Engineer: The target is an ester cyclase from Actinomycetes: MTQATELYDKWIRAWNGEMDLIDEIISPDFHFHPTNEESGEDYSGRDGVRKMITSSRTLFTPITFSIEIDPIIQGDLLAARWIGEGQYAGGFPGATAEPGTRVRFSAIDILRFKDGKFIEYWHNADDLTFMSSIGAVSFNG

The starting nanobody, numbered sequentially along its chain, is: QVQLQESGGGLVQAGGSLRLSCAASGSTDDLLFRGWYRQAPGKQREFVAISYLYLAYYAGSVKGRFTISRDNAKNTVYLQMNSLEPEDTAVYYCNVGRLKENYWGQGTQVTVSA

Predicted structure:
């Protein structure tokens, strides 16, 4: 297991609730690149990562993230595909699903690492699958 | 406790554009989602757009024409509405919240003339 692969395993463990790992694996200079540039949300630094994880996890009770495809590494960049699987916590506006509804969705992470820590993050998830599973949006509507 | 103020509604011709604003005040630092709903006369309130974390979703009828965005420094969420059609005529409501805590604005009227 390479150093970058070990770093990504800890990233997934942090997303699964081991928040102590964030100081170990995240650079204070960490920068997140959102897919919607007009979102305005700042997820910089270690506190930014904590906020991202904590906010994401609030939608579920419980959620587990697992690596689906082991990291692909080129230079200082890492890409990996994961699956999130769990149960909807309820309370999302407009959602019609009951709390406890099972959800499963996938995403790809792209992370830059430097000096044994992650410093940049790009992320794309199949959010439409998630949102559809809780009835917050509908297809062919 | 969060207070919301919508603005930017009005009368516009079909094909035109409007930008709605929703300024939030109060305890806003841990809001999870921000969105827009609309209600036409005699109809139920319907979903238009939502911004959640770094994501945005749209109703099928507005996708490609409307864009949600926000300015966290101003605690303001926007709805840019382009290529407006008469069926977009409605009162537009801002909705923000945390899980299980929702706050609604009083609405701003958008009227699209043929």

Analyst: Every structure and binding outcome here is computed rather than measured.

Engineer: What's the binding outcome of Phe33Ile in CDR1, with Tyr52Ile and Ala56Asn in CDR2?

Analyst: A predicted reduction, so the starting design remains the parent. Two aromatic rings go, but neither design has a reliable pose, so contacts can't explain it.

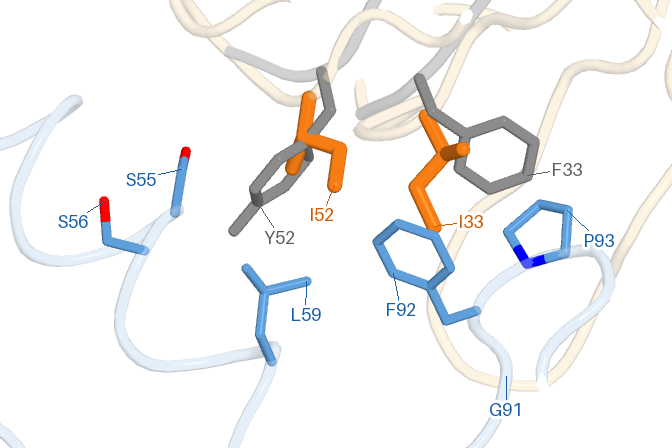
Tyr52Ile and Phe33Ile with target Ser55, Leu59 and Pro93; old side chains are gray, new ones orange and target residues blue. Throughout, dashed lines are the polar contacts of just the one model drawn; a bond that most other predictions lack is treated as absent in the text.

Engineer: How would Tyr52Asp alone change the interaction?

Analyst: It would weaken it, by prediction. The placement is still uncertain, but this single swap suggests binder position 52 prefers a large ring to a small acid.

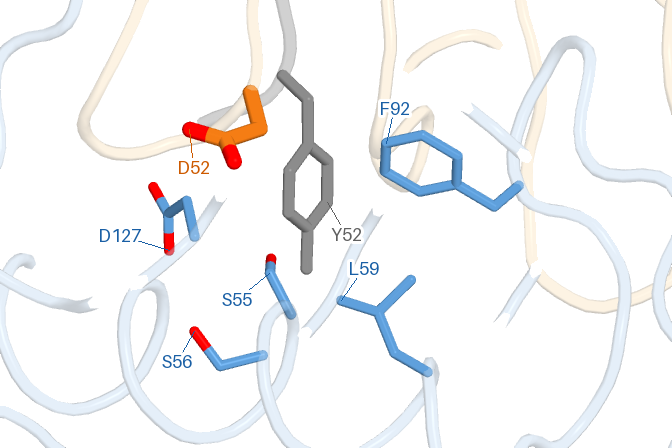
Tyr52Asp with target Ser55, Leu59 and Phe92.

Engineer: Is Leu32Ile, in CDR1, a tighter or looser binder?

Analyst: Neither; predicted affinity roughly matches the parent, which stays. Only the branching of a hydrophobic side chain changes, and the pose remains unsettled.

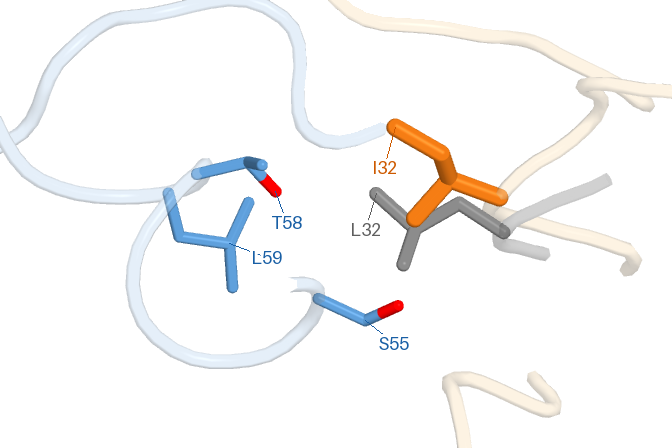
Leu32Ile with target Ser55, Thr58 and Leu59.

Engineer: Is binding preserved with Tyr54Val in CDR2 and Lys100Gln in CDR3?

Analyst: No, it's predicted to fall. The binder loses a ring and a positive charge, and without a trustworthy pose I can't say which matters.

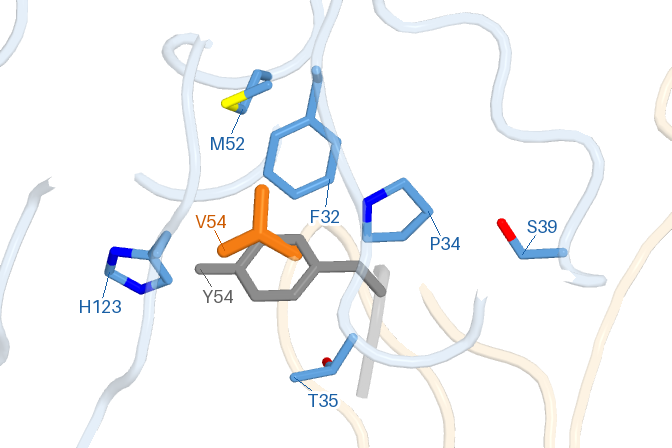
Tyr54Val with target Phe32, Pro34 and His123.

Engineer: How does Leu99Asp, in CDR3, alter the interaction?

Analyst: It leaves the predicted interaction about the same, and isn't kept. The position seems to tolerate an acid, though the binder's placement is unresolved.

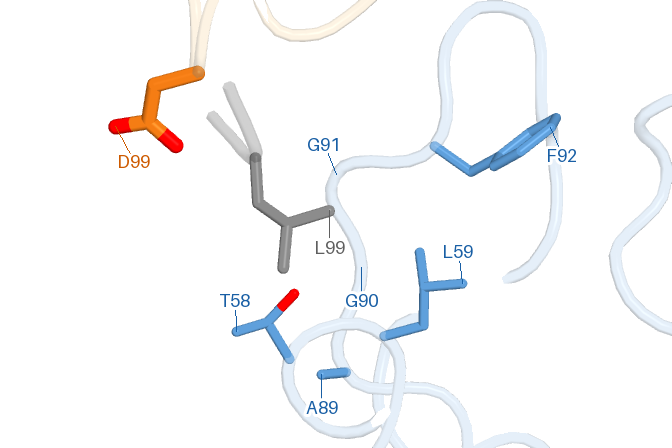
Leu99Asp with target Thr58, Leu59 and Gly91.

Engineer: What's the outcome of Tyr54Arg and Tyr57Ala, both in CDR2?

Analyst: A reduction in predicted binding. One ring becomes a long cation and the other a methyl group; there are no dependable contacts to separate their effects.

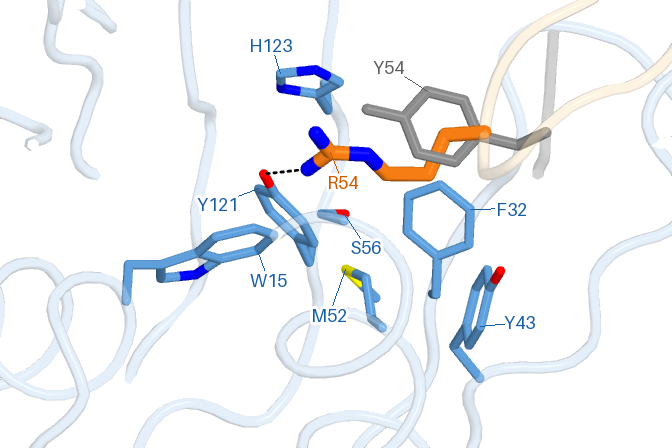
Tyr54Arg with target Phe32, Tyr43 and His123.

Engineer: How would Phe33Pro, Tyr57Gln and Asn95Gln, one in each CDR, change things?

Analyst: They're expected to weaken binding. Proline restricts the backbone and two rings disappear, but with no settled pose the cause stays open.

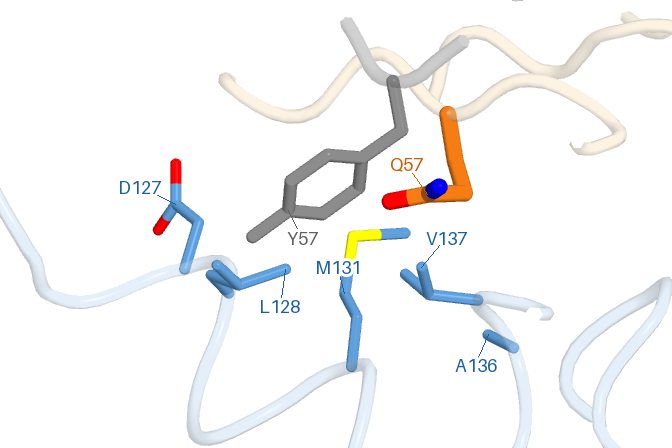
Tyr57Gln with target Asp127, Leu128 and Met131.

Engineer: Is Leu55Phe, in CDR2, tighter or looser?

Analyst: Neither, as modelled. The bigger hydrophobic side chain brings no clear pose, and leucine stays.

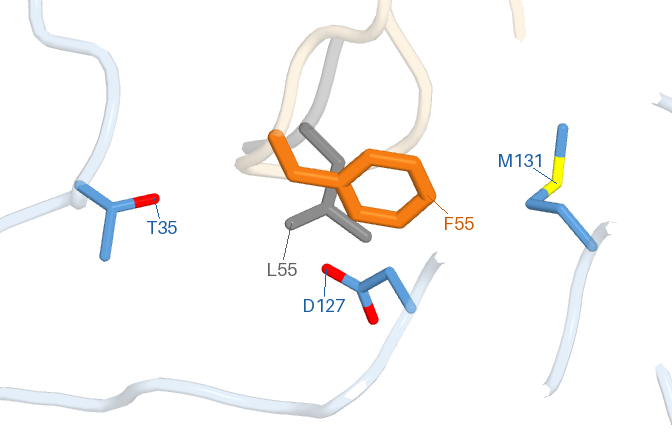
Leu55Phe with target Thr35, Asp127 and Met131.

Engineer: Is binding preserved with Ala56Gly and Tyr57Trp in CDR2?

Analyst: Yes, essentially preserved in the prediction. A more flexible backbone and a larger ring leave the placement uncertain, so the starting design is still the parent.

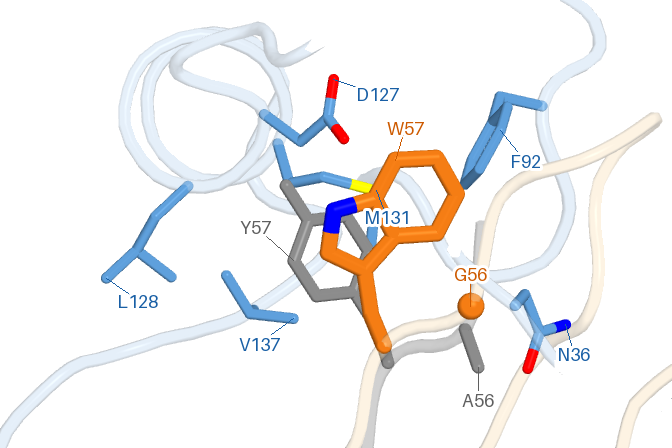
Tyr57Trp and Ala56Gly with target Asn36, Phe92 and Met131.

Engineer: How do Leu53Gln and Tyr57Leu, also in CDR2, alter the interaction?

Analyst: The predicted interaction is enhanced, and this becomes the parent. A credible pose now appears. Binder Gln53 hydrogen-bonds to target Ser55, Ser56 and the Met52 backbone, rests against Tyr43, and pairs its backbone with that of Glu41. Binder Leu57 touches target Met131.

Glutamine's amide can donate and accept hydrogen bonds, which leucine's side chain cannot, so it plausibly anchors the loop. The swaps arrive together, though, and share the credit.

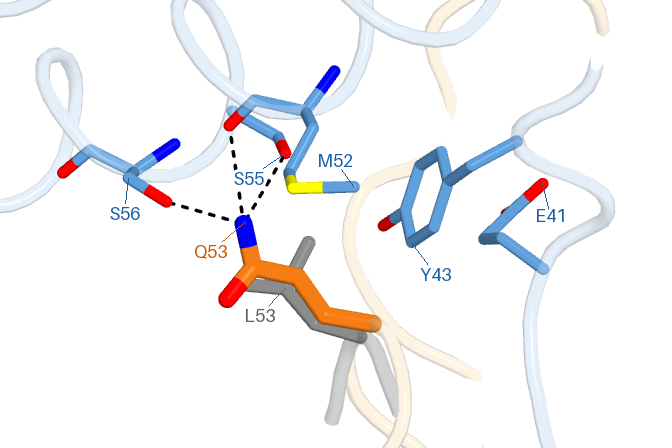
Leu53Gln with target Glu41, Tyr43, Met52, Ser55 and Ser56.

Engineer: What's the outcome of Tyr52Trp and Gln53Leu in CDR2, plus Arg98Lys in CDR3?

Analyst: A predicted reduction, so the parent stands. Binder Leu53 lies against target Ser55 and Ser56, but glutamine's hydrogen bonds are gone. Binder Trp52 keeps tyrosine's contacts with target Leu59 and Phe92 while losing Met131. Neither residue at binder position 98 steadily touches the target.

Elsewhere, binder Leu32 leaves target Thr58, and binder Arg70 leaves target Gly40. The missing polar network is a likely contributor, though it isn't isolated.

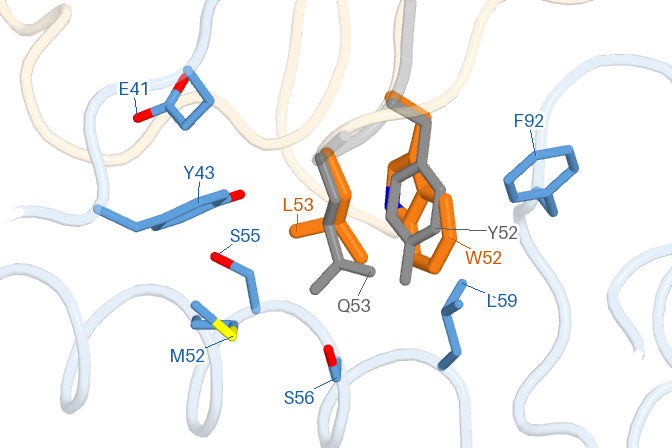
Gln53Leu and Tyr52Trp with target Ser55, Ser56, Leu59 and Phe92.

Engineer: How would Leu32Ser and Phe33Leu in CDR1 change the interaction?

Analyst: They would weaken predicted binding sharply, and both are dropped. In the parent, binder Leu32 sits against target Ser55 and Thr58, and binder Phe33 against target Pro93. With the smaller side chains the pose becomes unreliable, suggesting CDR1 needs bulk at one or both positions.

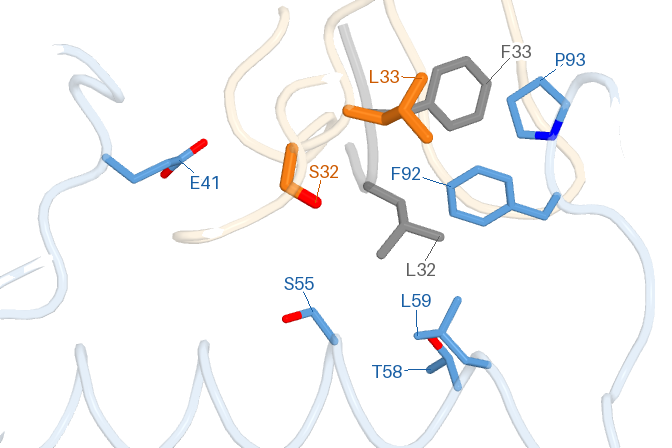
Phe33Leu and Leu32Ser with target Ser55, Thr58 and Pro93.

Engineer: Is Tyr54Met, in CDR2, tighter or looser?

Analyst: Tighter, by prediction, and it's the new parent. Binder Tyr54 touches target Phe32 and His123, hydrogen-bonding to the latter. Methionine gives up His123 but keeps Phe32, adds Pro34, Gly40, Glu41 and Tyr43, and makes a backbone hydrogen bond to Asn36. Binder Leu55 also reaches target Met131.

This swap stands alone, so the gain belongs to it. A flexible, unbranched, nonpolar chain probably fits here better than a rigid ring.

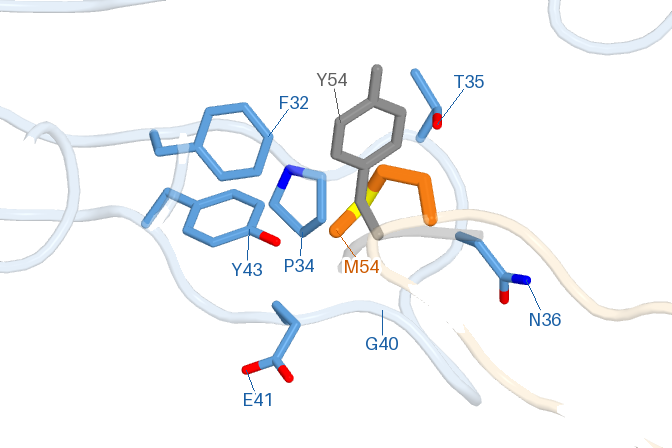
Tyr54Met with target Phe32, Pro34, Asn36 and Tyr43.

Engineer: Is binding preserved with Leu32Ile in CDR1 and Ile50Val in CDR2?

Analyst: Preserved and improved, as computed, so both carry forward. Binder Ile32 meets target Ser55 and Thr58, as leucine does. Binder Val50 keeps target Pro93 and adds Phe92. The binder's framework Phe47 now meets target Pro93 and Gly94, and its Leu57 meets Phe92.

The shorter valine may let that target loop settle closer. Leu32Ile alone makes little difference earlier, but on another parent, so valine's role is an inference.

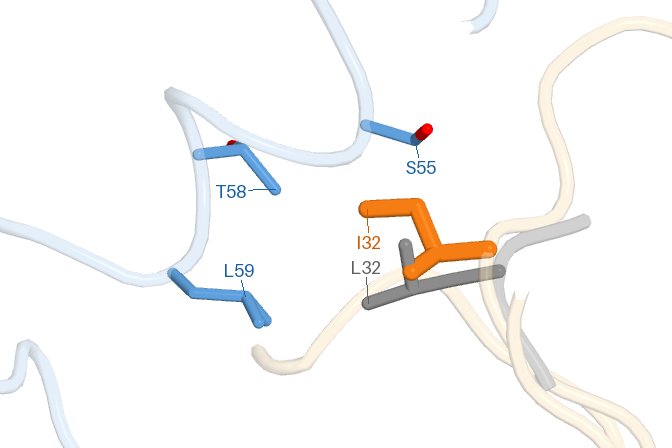
Leu32Ile with target Ser55, Thr58 and Leu59.

Engineer: How do Tyr52Phe and Ala56Val in CDR2 alter the interaction?

Analyst: The predicted interaction is greatly diminished, and the parent stays. Without a hydroxyl, binder Phe52 loses the hydrogen bond to target Ser55's backbone; it also loses Met131, keeping Leu59 and Phe92. Binder Val56 presses on target Asn36, Glu38 and Ser39, where alanine only grazes Asn36 and Ser39.

Binder Gln53 and Tyr58 gain hydrogen bonds to target Ser39 and Glu38 respectively, yet binder Ile32 loses target Thr58, and binder Phe47 loses Pro93 and Gly94. The missing hydroxyl or the added bulk may shift the binder; new contacts needn't mean a better fit.

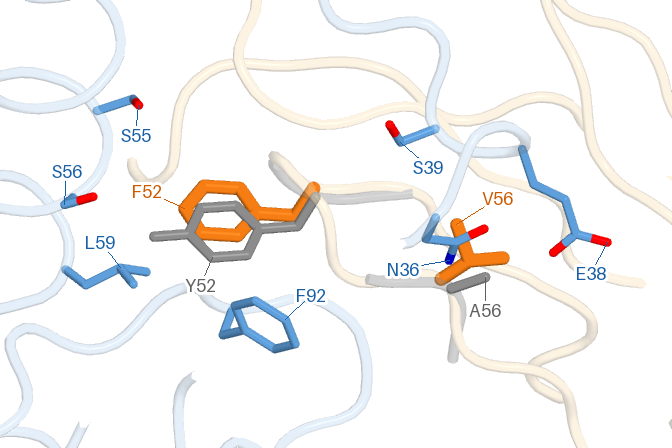
Tyr52Phe and Ala56Val with target Asn36, Ser39, Ser55 and Phe92.

Engineer: What's the outcome of Phe33Trp in CDR1, with Leu99Glu and Asn102Gln in CDR3?

Analyst: A predicted improvement, giving a new parent. Binder Trp33 keeps phenylalanine's contact with target Pro93, which framework Tyr37 now joins. Binder Glu99 retains target Thr58 but gives up leucine's contacts with Leu59 and Gly91. Binder position 102 has no lasting contact either way.

Aromatic faces stack well on proline, so a broader ring may help, but the contacts don't single out a swap.

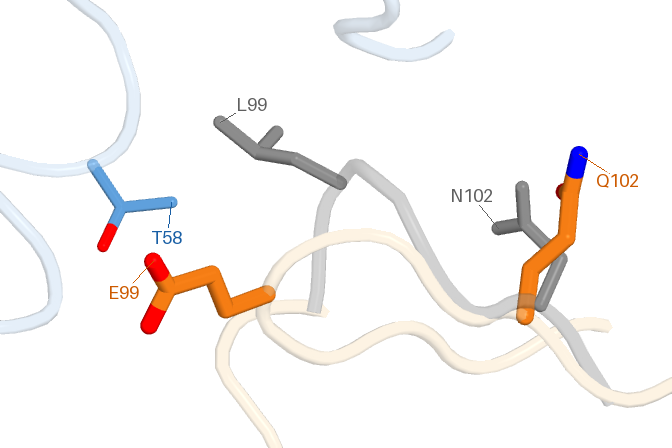
Leu99Glu and Asn102Gln with target Thr58, the old binder laid onto the new pose.

Engineer: How would Val50Ala and Tyr52Glu in CDR2 change the interaction?

Analyst: They would weaken it severely in the prediction, and no reliable pose survives. In the parent, binder Val50 covers target Phe92 and Pro93, while binder Tyr52 contacts target Ser55, Leu59, Phe92 and Met131. Shrinking one and charging the other probably leaves this largely hydrophobic patch poorly covered.

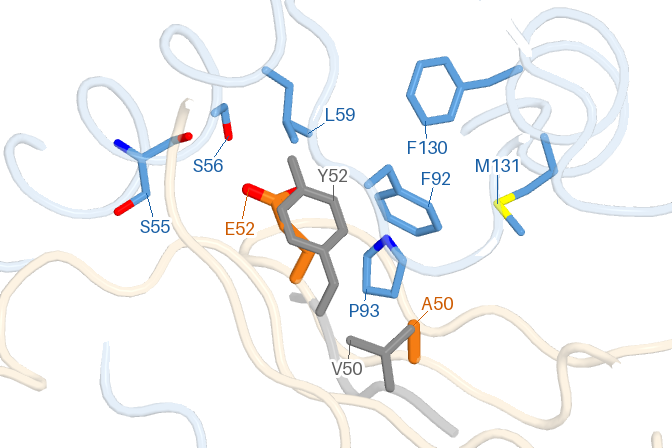
Tyr52Glu and Val50Ala with target Leu59, Phe92, Pro93 and Met131.

Engineer: Which design is best overall?

Analyst: The one from the Phe33Trp round, carrying Leu32Ile, Phe33Trp, Ile50Val, Leu53Gln, Tyr54Met, Tyr57Leu, Leu99Glu and Asn102Gln. It's predicted to bind far better than the start, with a confidently modelled interface: QVQLQESGGGLVQAGGSLRLSCAASGSTDDLIWRGWYRQAPGKQREFVAVSYQMLALYAGSVKGRFTISRDNAKNTVYLQMNSLEPEDTAVYYCNVGREKEQYWGQGTQVTVSA

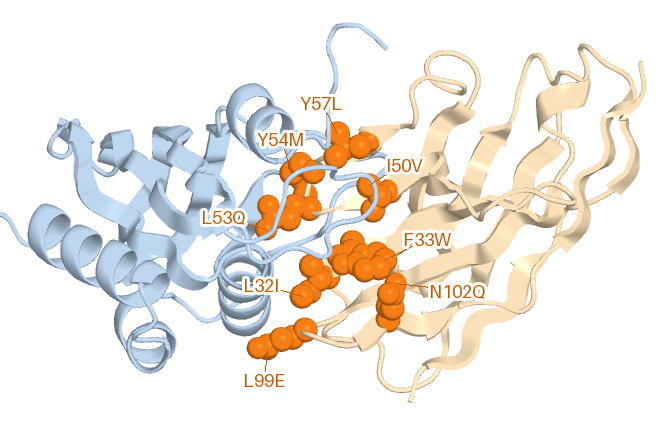
The final complex, target pale blue and binder pale orange, with side chains that differ from the start as orange spheres.

Engineer: What does this target want from a binder?

Analyst: The predictions favor an interface centered on CDR2. Binder position 52 suits tyrosine, with its ring on target Leu59, Phe92 and Met131 and a hydrogen bond to the Ser55 backbone. Position 53 suits glutamine, bonding to target Ser55 and Ser56, and position 54 suits flexible methionine beside target Phe32, Pro34 and Tyr43.

Around them, the favored binder has Val50, Leu55 and Leu57 covering the target's Phe92 and Met131 region, Ile32 against target Ser55 and Thr58, and aromatic Trp33, Tyr37 and Phe47 around target Pro93. Binder Arg34 and Arg70 form salt bridges with target Glu41, though no swap tests them.

The predictions disfavor replacing binder Tyr52, especially with an acid. They also caution against leucine at 53, shrinking 32 and 33, alanine at 50 and valine at 56, although those verdicts all come from combined swaps.